Target, a GyrI-like domain-containing protein from Bacteroidota: METATKQVVREITWPEKTFIIRRTTMPFDKLSDFFKESYGAIYGALAGKGIHPAEMPCAFYYSINEIKKETELAAAVPVKADTPEIPGFEKVTFPPSKLITTTHIGSYENMGMSYAAMERYMAESKLHKGLMIEEYFSDPEIEKDASKWKTNIYFMVQ

Starting minibinder, 64 residues: RRPRSEEDERLIRRFIERYLRFRRENPDVPEDNAPSFLHLFRAFMDKNPDIEADDVFEVFEEEQ

A model of the two together, with the target as the first chain:
């Protein structure tokens, strides 16, 4: 059987979006701990102020260095634009933005192909990549079957 | 730090071969825009929590 699942890449527009983030540079082998600790801290601080997240949690990837095995990234939680500054975290607001996106189903081990589809779409469409974003619809602590995980991948584009 | 077992070695080399195959099959895709090592590495470590990350990086450097 030669059935291959084609990645569908779409162009979309986001409205103005605001996030509470923790931004850092981390070695690859520290990322899982960083995300767990950072989302816990952000959600805890928001809950302490009675603030509910607007949508699913995200990660921002500013740079990925596969030689040094390091990445500059942020754990990011979307919030309403009128959310107050939260001590210990950064508040970031993006203007309405153009993006490309694809949905990845399953374990991270096959994400290279989803990203390759995004890159090929961008090159064919003569778009220029900005911020790389992952949006997580599954909590690995709750959904143990990695084949069921859902992640949206976004590139902000110009 | 624990000495790397023969089983650890086999698992690590299988992971590296999977990454290298991705690179061979997708030569047109920049590493910075398709971070396949990062995501494969995270999936590998999730499945093999007792393997040391430094052993993975050491074997990878030997293969380059």
């Amino acid at each position: 059987m030669e059935t291959a699942t084609k990645q569908v890449v779409r162009e979309i527009t986001w409205p103005e979006k605001t996030f509470i983030i923790r931004r850092t540079t981390m070695p690859f082998d520290k990322l899982s701990d960083f995300f767990k600790e950072s989302y816990g801290a952000i959600y805890g601080a928001l809950a302490g102020k009675g603030i509910h997240p607007a949508e699913m949690p995200c990660a921002f990837y500013y740079s990925i260095n596969e030689i040094k095995k390091e990445t500059e990234l942020a754990a990011a939680v979307p919030v309403k634009a009128d959310t107050p500054e939260i001590p210990g975290f950064e508040k970031v607001t993006f203007p309405p933005s153009k993006l490309i996106t694809t949905t990845h189903i399953g374990s991270y081990e096959n994400m290279g192909m989803s990203y390759a589809a995004m890159e090929r779409y961008m090159a064919e469409s003569k778009l220029h990549k900005g911020l790389m974003i992952e949006e997580y619809f599954s909590d690995p602590e709750i959904e143990k079957d990695a084949s069921k995980w859902k992640t949206n991948i976004y590139f902000m584009v110009q | 730090r624990r000495p790397r077992s023969e089983e650890d070695e086999r698992l690590i080399r299988r992971f590296i071969e999977r990454y290298l195959r991705f690179r061979r099959e997708n030569p047109d895709v920049p590493e910075d825009n398709a971070p396949s090592f990062l995501h494969l590495f995270r999936a590998f470590m999730d499945k093999n929590p007792d393997i040391e990350a430094d052993d993975v990086f050491e074997v990878f450097e030997e293969e380059q």

The target site combined nonpolar and aromatic side chains (Phe28, Leu31, Tyr61, Ile64, Tyr108, Met111, Tyr115, Met132) with charged ones (Asp29, Glu66, Lys69, Glu109, Glu119, Arg120, Glu134). The three-helix binder initially met it mostly through helix 2.

All structures and outcomes here were computed, and none was confirmed by experiment. Each mutant was made from and compared with the baseline, the best design up to that point. Residues belong to the binder unless assigned to the target.

Phe22Ile + Val29Thr + Ala43Met was predicted to impair engagement severely. Ile22 in helix 1 lost the ring's packing against target Gly112, Met113 and Ala116, and Thr29 in the following loop only grazed target Ala116. Met43 found no partner beyond target Glu109, so the lost packing probably went uncompensated.

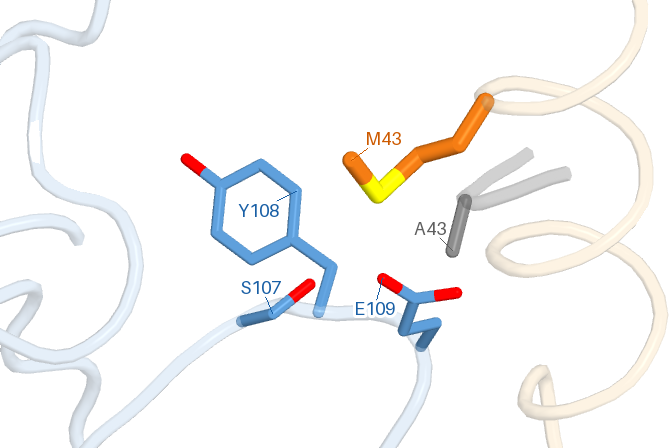
Ala43Met beside target Tyr108 and Glu109, with the old side chain gray, the new one orange and target residues blue. Each close-up shows one of several predicted models, with close polar atoms joined by dashes; the description keeps to bonds found in a majority of the models.

When Ser36Lys + Ala43Tyr + Phe60His was modeled, the complex was strongly destabilized, and the binder could not be placed reliably. Ser36 and Ala43 had faced target Gly112 and Glu109, so larger side chains may have crowded helix 2.

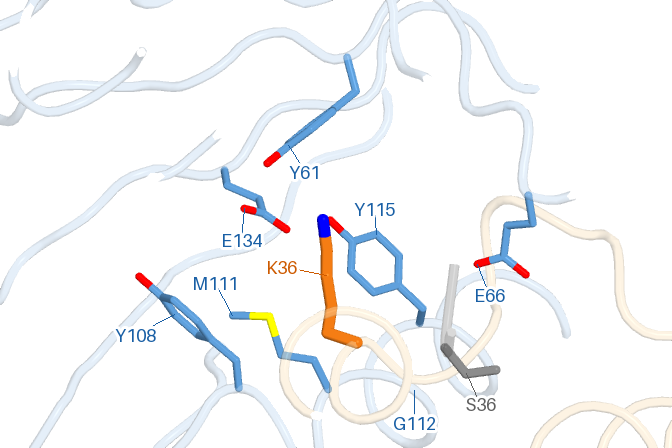
Ser36Lys, overlaid on the baseline pose, near target Met111, Gly112 and Tyr115.

For predicted binding, Phe22Ser + His39Asp + Arg42Trp + Lys47Tyr was highly detrimental, leaving no dependable pose. His39 had sat against target Tyr108, Met111 and Tyr115 and hydrogen-bonded to target Glu134, which an aspartate would plausibly repel. The Phe22 ring and the Lys47 charge, which had paired with target Glu109, were also removed.

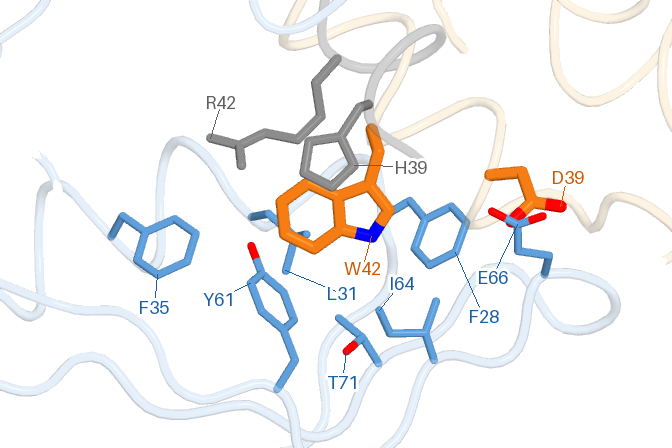
Arg42Trp + His39Asp, overlaid on the baseline pose, with target Phe28, Leu31 and Phe35.

With Val29Leu + Asp32Ala + Lys47Arg + Phe57Tyr, engagement was predicted to improve, and this mutant became the baseline. The longer Leu29 reached target Arg120 as well as Ala116 and Glu119. Asp32 had only brushed target Ile64, whereas Ala32 settled against target Tyr115 and Ala116, a surface likely to prefer a methyl group to a carboxylate. Arg47 and Tyr57 kept the existing contacts with target Glu109 and Lys69.

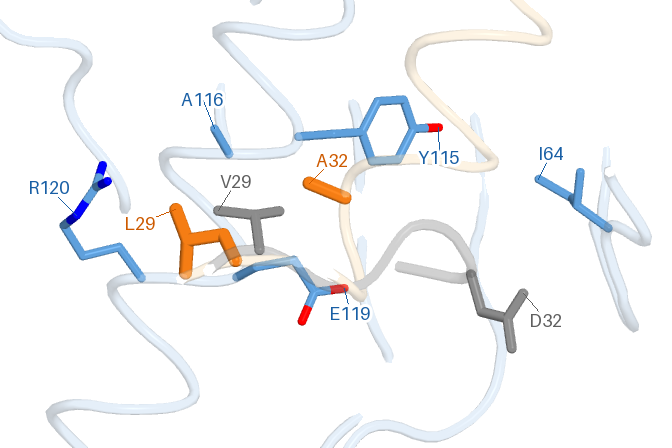
Val29Leu + Asp32Ala with target Tyr115, Ala116, Glu119 and Arg120.

Modeling Asp28Glu + Glu31Ile + Ala32Ile + Phe41Leu gave a much less stable complex. Glu28 gained a salt bridge to target Arg120, but Arg18 lost its bridge to target Glu109. Ile32 lay against target Ile64 instead of Tyr115 and Ala116, suggesting that the binder had shifted to accommodate the branched side chain.

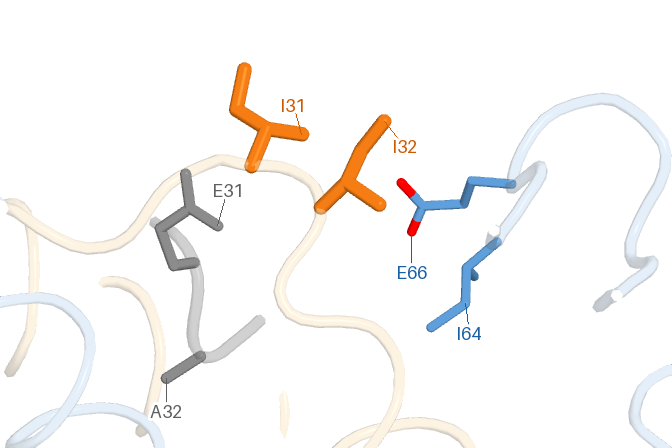
Ala32Ile + Glu31Ile near target Ile64 and Glu66, with the baseline overlaid on the new pose.

Glu6Pro + Leu29Val + Ala32Asp + Ser36Tyr was detrimental to computed binding. The two reversions left Val29 touching only target Ala116 and Asp32 without a lasting partner, which probably outweighed the new packing of Tyr36 on target Gly112. Position 6 stayed outside the interface.

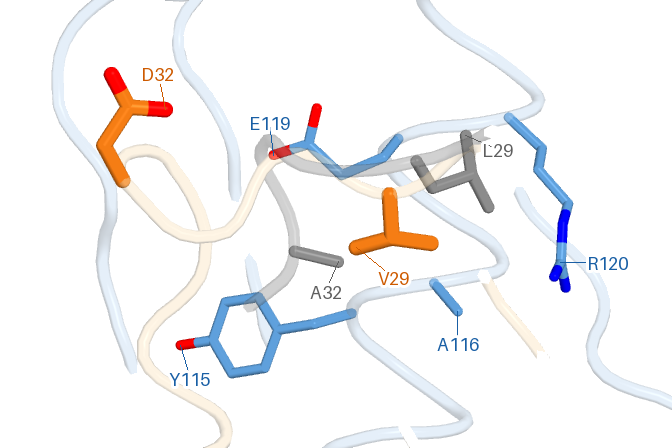
Leu29Val + Ala32Asp with target Tyr115, Ala116, Glu119 and Arg120.

A binder taking on Arg18Glu + Ser36Leu + Leu38Asn + His39Asp was expected to engage far less well, and its placement was uncertain. Acids replaced the partners of target Glu109 and Glu134, inviting repulsion. Polar Asn38 also seemed a poor substitute for a leucine that had nestled among target Phe28, Leu31, Tyr61 and Ile64.

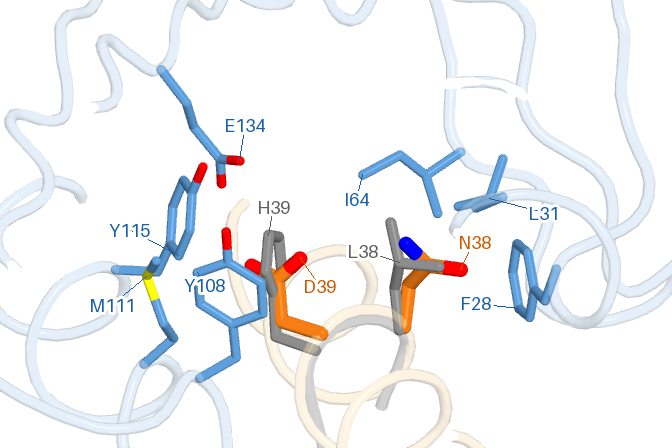
His39Asp + Leu38Asn, overlaid on the baseline pose, with target Phe28, Tyr108 and Glu134.

When Phe37Tyr + Leu40Gln + Ala53Asp was modeled, the complex was greatly destabilized, with no trustworthy arrangement. All three substitutions added polarity at packing positions: Phe37 had touched target Phe28 and Lys69, and Leu40 target Glu109. In helix 3, Asp53 may have been repelled by target Asp29.

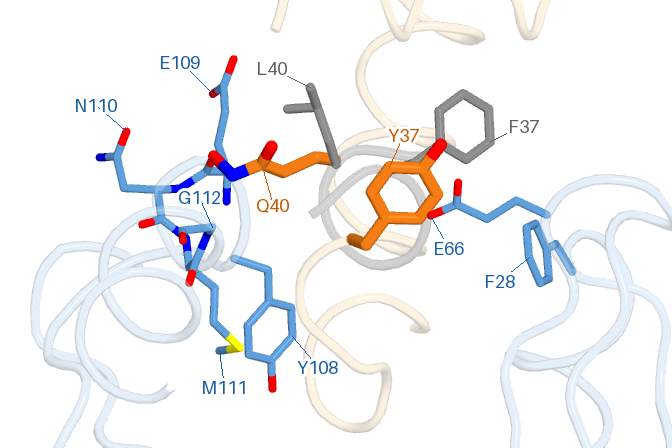
Phe37Tyr + Leu40Gln with target Phe28, Glu66 and Glu109.

For predicted binding, Tyr19His + Leu29Tyr + Ala34Lys + His39Leu was unfavorable. Leu39 retained the histidine's packing but could not hydrogen-bond to target Glu134, and positions 19 and 34 lost their hydrogen bonds to target Glu66. Filling the space was apparently not enough.

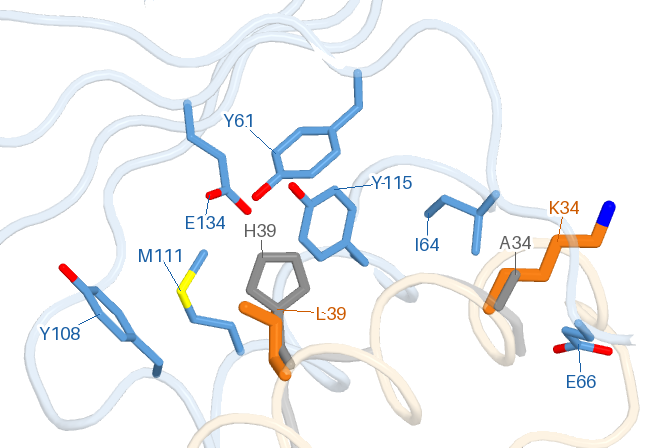
His39Leu + Ala34Lys with target Ile64, Glu66, Tyr108 and Glu134.

With Leu29Ser + Pro35Met + Phe44Leu, engagement was predicted to be roughly preserved, and the baseline stayed. Met35 added target Tyr61 and Met132 to the proline's contacts with target Ile64 and Tyr115, while Ser29 gave up most of the leucine's packing. Gain and loss may have cancelled, as position 44 made no lasting contact.

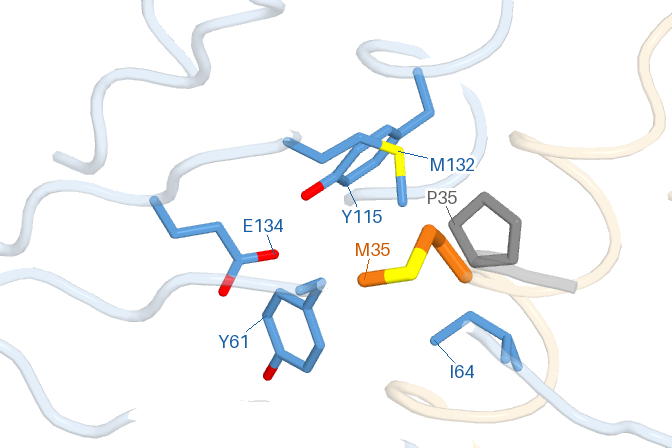
Pro35Met among target Tyr61, Ile64, Tyr115 and Met132.

Glu31Ile + Phe37Tyr + Leu40His sharply destabilized the modeled complex. The original residues had rested on target Glu119, Phe28, Lys69 and Glu109. With no reliable pose, the contacts could not show which change mattered.

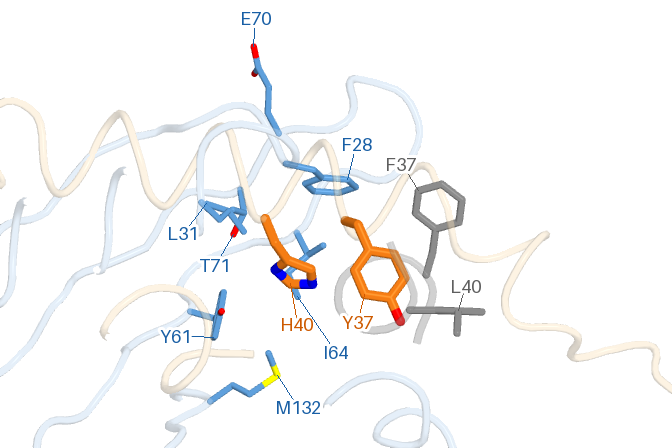
Phe37Tyr + Leu40His, overlaid on the baseline pose, with target Phe28, Leu31 and Ile64.

For predicted binding, Pro35Met + Ala43Val + Met45Leu was beneficial, and all three substitutions entered the baseline. Flexible, nonpolar Met35 again reached target Tyr61 and Met132, this time with Leu29 intact. Val43 added packing against target Tyr108, and Leu45 gained a contact with target Asp29. Broader packing along helix 2 probably helped, though no substitution was tested alone.

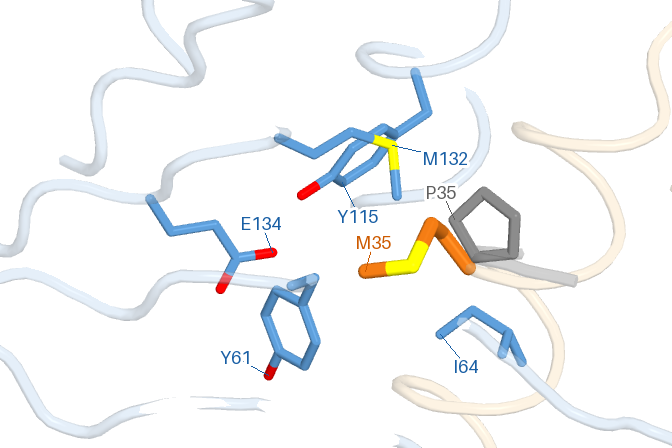
Pro35Met with target Tyr61, Ile64, Tyr115 and Met132.

Glu31Gly + Met35Arg + Phe37Tyr + Val43Arg was expected to impair engagement greatly, and no clear pose emerged. Arg35 brought charge to a largely nonpolar patch, Arg43 added bulk beside target Tyr108, and Gly31 may have loosened the start of helix 2.

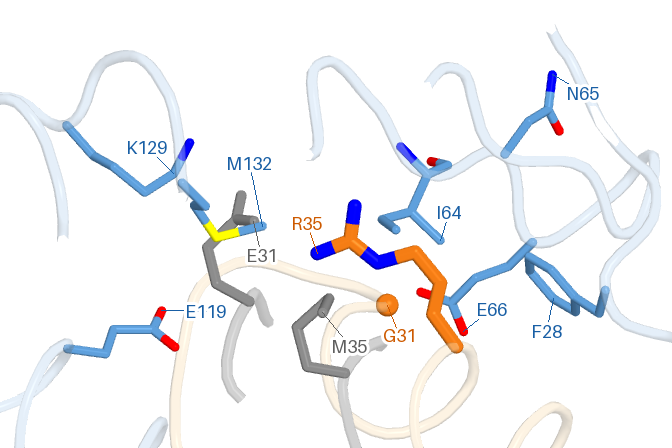
Met35Arg + Glu31Gly, overlaid on the baseline pose, with target Ile64, Glu119 and Met132.

When Ala32Lys + Ala34Tyr + His39Val was modeled, the complex was strongly destabilized. Lys32 lost the alanine's contacts, and the shorter Val39 kept target Met111 but lost target Tyr108 and Glu134. A hydrogen bond from Tyr34 to target Glu66 evidently did not make up the difference.

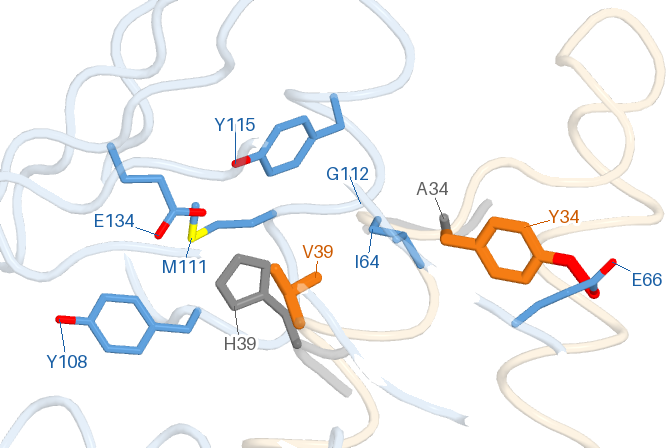
His39Val + Ala34Tyr with target Glu66, Tyr108, Met111 and Glu134.

Tyr19Lys + Asn26His + Ala34Tyr + Val43Tyr was detrimental to computed binding. Lys19 formed a salt bridge with target Glu66, and Tyr43 a hydrogen bond with target Glu109. The losses may have counted for more: the Asn26 hydrogen bond to target Arg120, the Val43 packing on target Tyr108 and the Arg47 bridge to target Glu109.

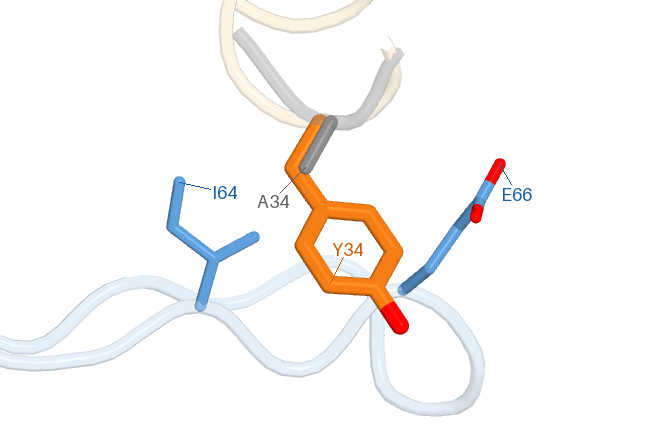
Ala34Tyr beside target Ile64 and Glu66.

With Asp8Ala + Leu40Met + Phe41Leu + Arg42Ala, engagement was predicted to hold about steady, and the baseline was kept. Ala42 lost the arginine's contacts with target Ser32 and Phe35, suggesting that they were dispensable. Met40 and Leu41 still offered nonpolar packing to target Glu109 and Phe28, respectively.

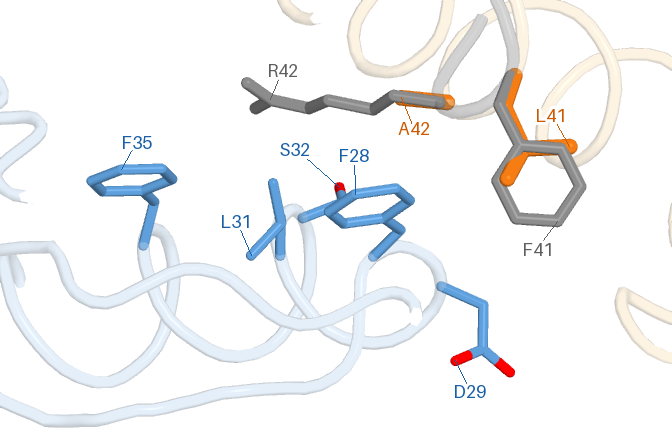
Arg42Ala + Phe41Leu with target Phe28, Asp29, Ser32 and Phe35.

Modeling Phe41Leu + Arg42Asn + Arg47His left the complex essentially unaffected, and the mutant was not carried forward. Asn42 hydrogen-bonded to the target backbone at Phe28, Lys30 and Leu31. His47 lost the salt bridge to target Glu109, a loss that was presumably either minor or offset.

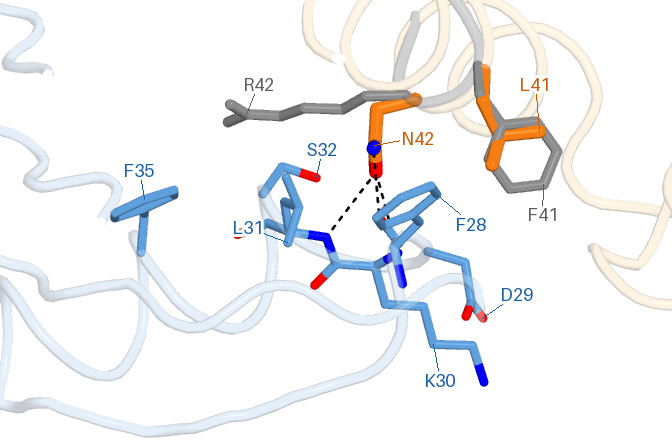
Arg42Asn + Phe41Leu with target Phe28, Lys30 and Leu31.

For predicted binding, Phe37Tyr + Asp46Glu + Arg47Ala was harmful. Tyr37 lay against target Phe28 and Lys69, but positions 42 and 46 both lost their hydrogen bonds to target Ser32, and Ala47 could not pair with target Glu109. Losing these polar links together may have loosened the end of helix 2.

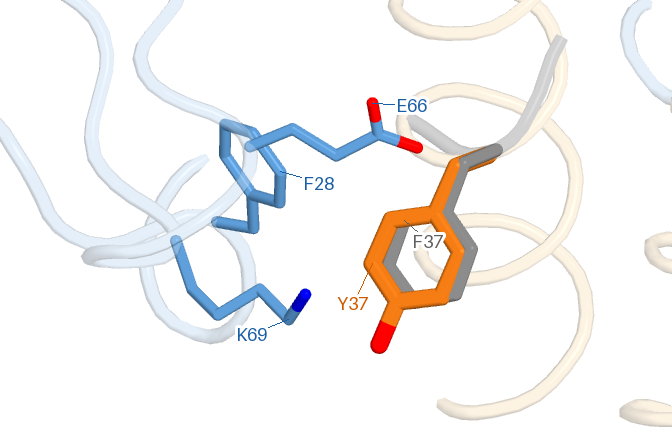
Phe37Tyr with target Phe28, Glu66 and Lys69.

Glu9Asp + Arg42Gln + Asp50Gly was expected to leave engagement about the same, and the baseline stood. Gln42 kept the hydrogen bond to target Ser32 without needing a charge, while positions 9 and 50 remained off the interface.

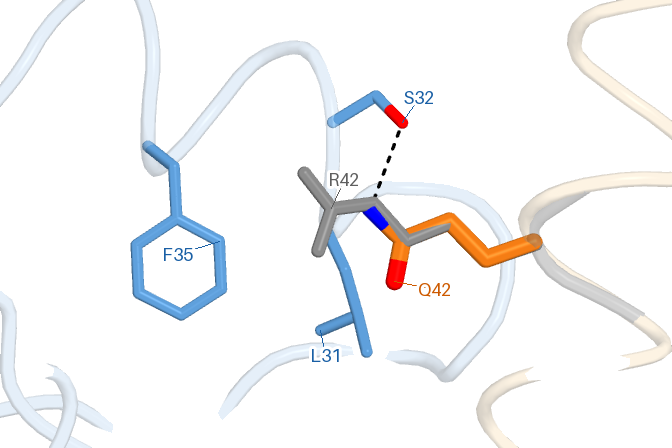
Arg42Gln with target Leu31, Ser32 and Phe35.

The best design carried Val29Leu + Asp32Ala + Pro35Met + Ala43Val + Met45Leu + Lys47Arg + Phe57Tyr. Its interface was modeled with confidence, and its predicted binding was far better than that of the starting design.

Final sequence: RRPRSEEDERLIRRFIERYLRFRRENPDLPEANAMSFLHLFRVFLDRNPDIEADDVYEVFEEEQ

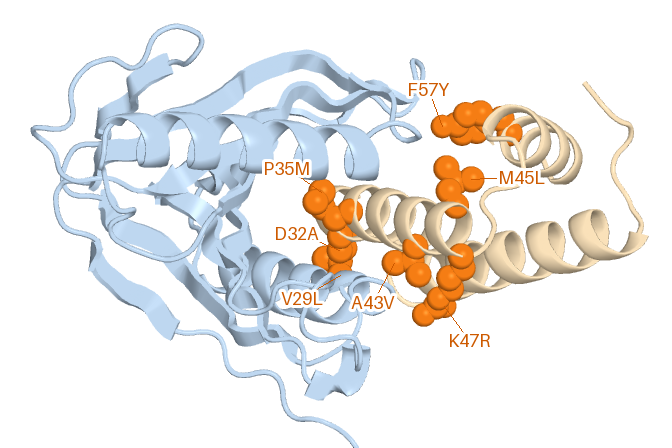
The final complex, with the target pale blue, the binder pale orange and the substituted side chains as orange spheres.

Overall, the predictions favored a largely nonpolar face on helix 2: Met35 against target Tyr61, Ile64, Tyr115 and Met132, Phe37 and Leu38 on target Phe28, and a compact Val43 beside target Tyr108. Within that face they favored His39, which could both pack and hydrogen-bond to target Glu134. Around target Ala116, the preferred pairing was Leu29 with a small Ala32. Polar partners completed the interface, with Arg18 and Arg47 for target Glu109, Asn26 for target Arg120 and Asp46 for target Ser32. Position 42 tolerated Ala, Asn or Gln, position 40 Met and position 41 Leu.

The predictions disfavored replacing His39 or Glu31, bulky or charged residues at 32, large ones at 36, tyrosine at 37, and new acids facing target Glu109 or Glu134. Because substitutions always came in groups, each of these preferences remained an inference.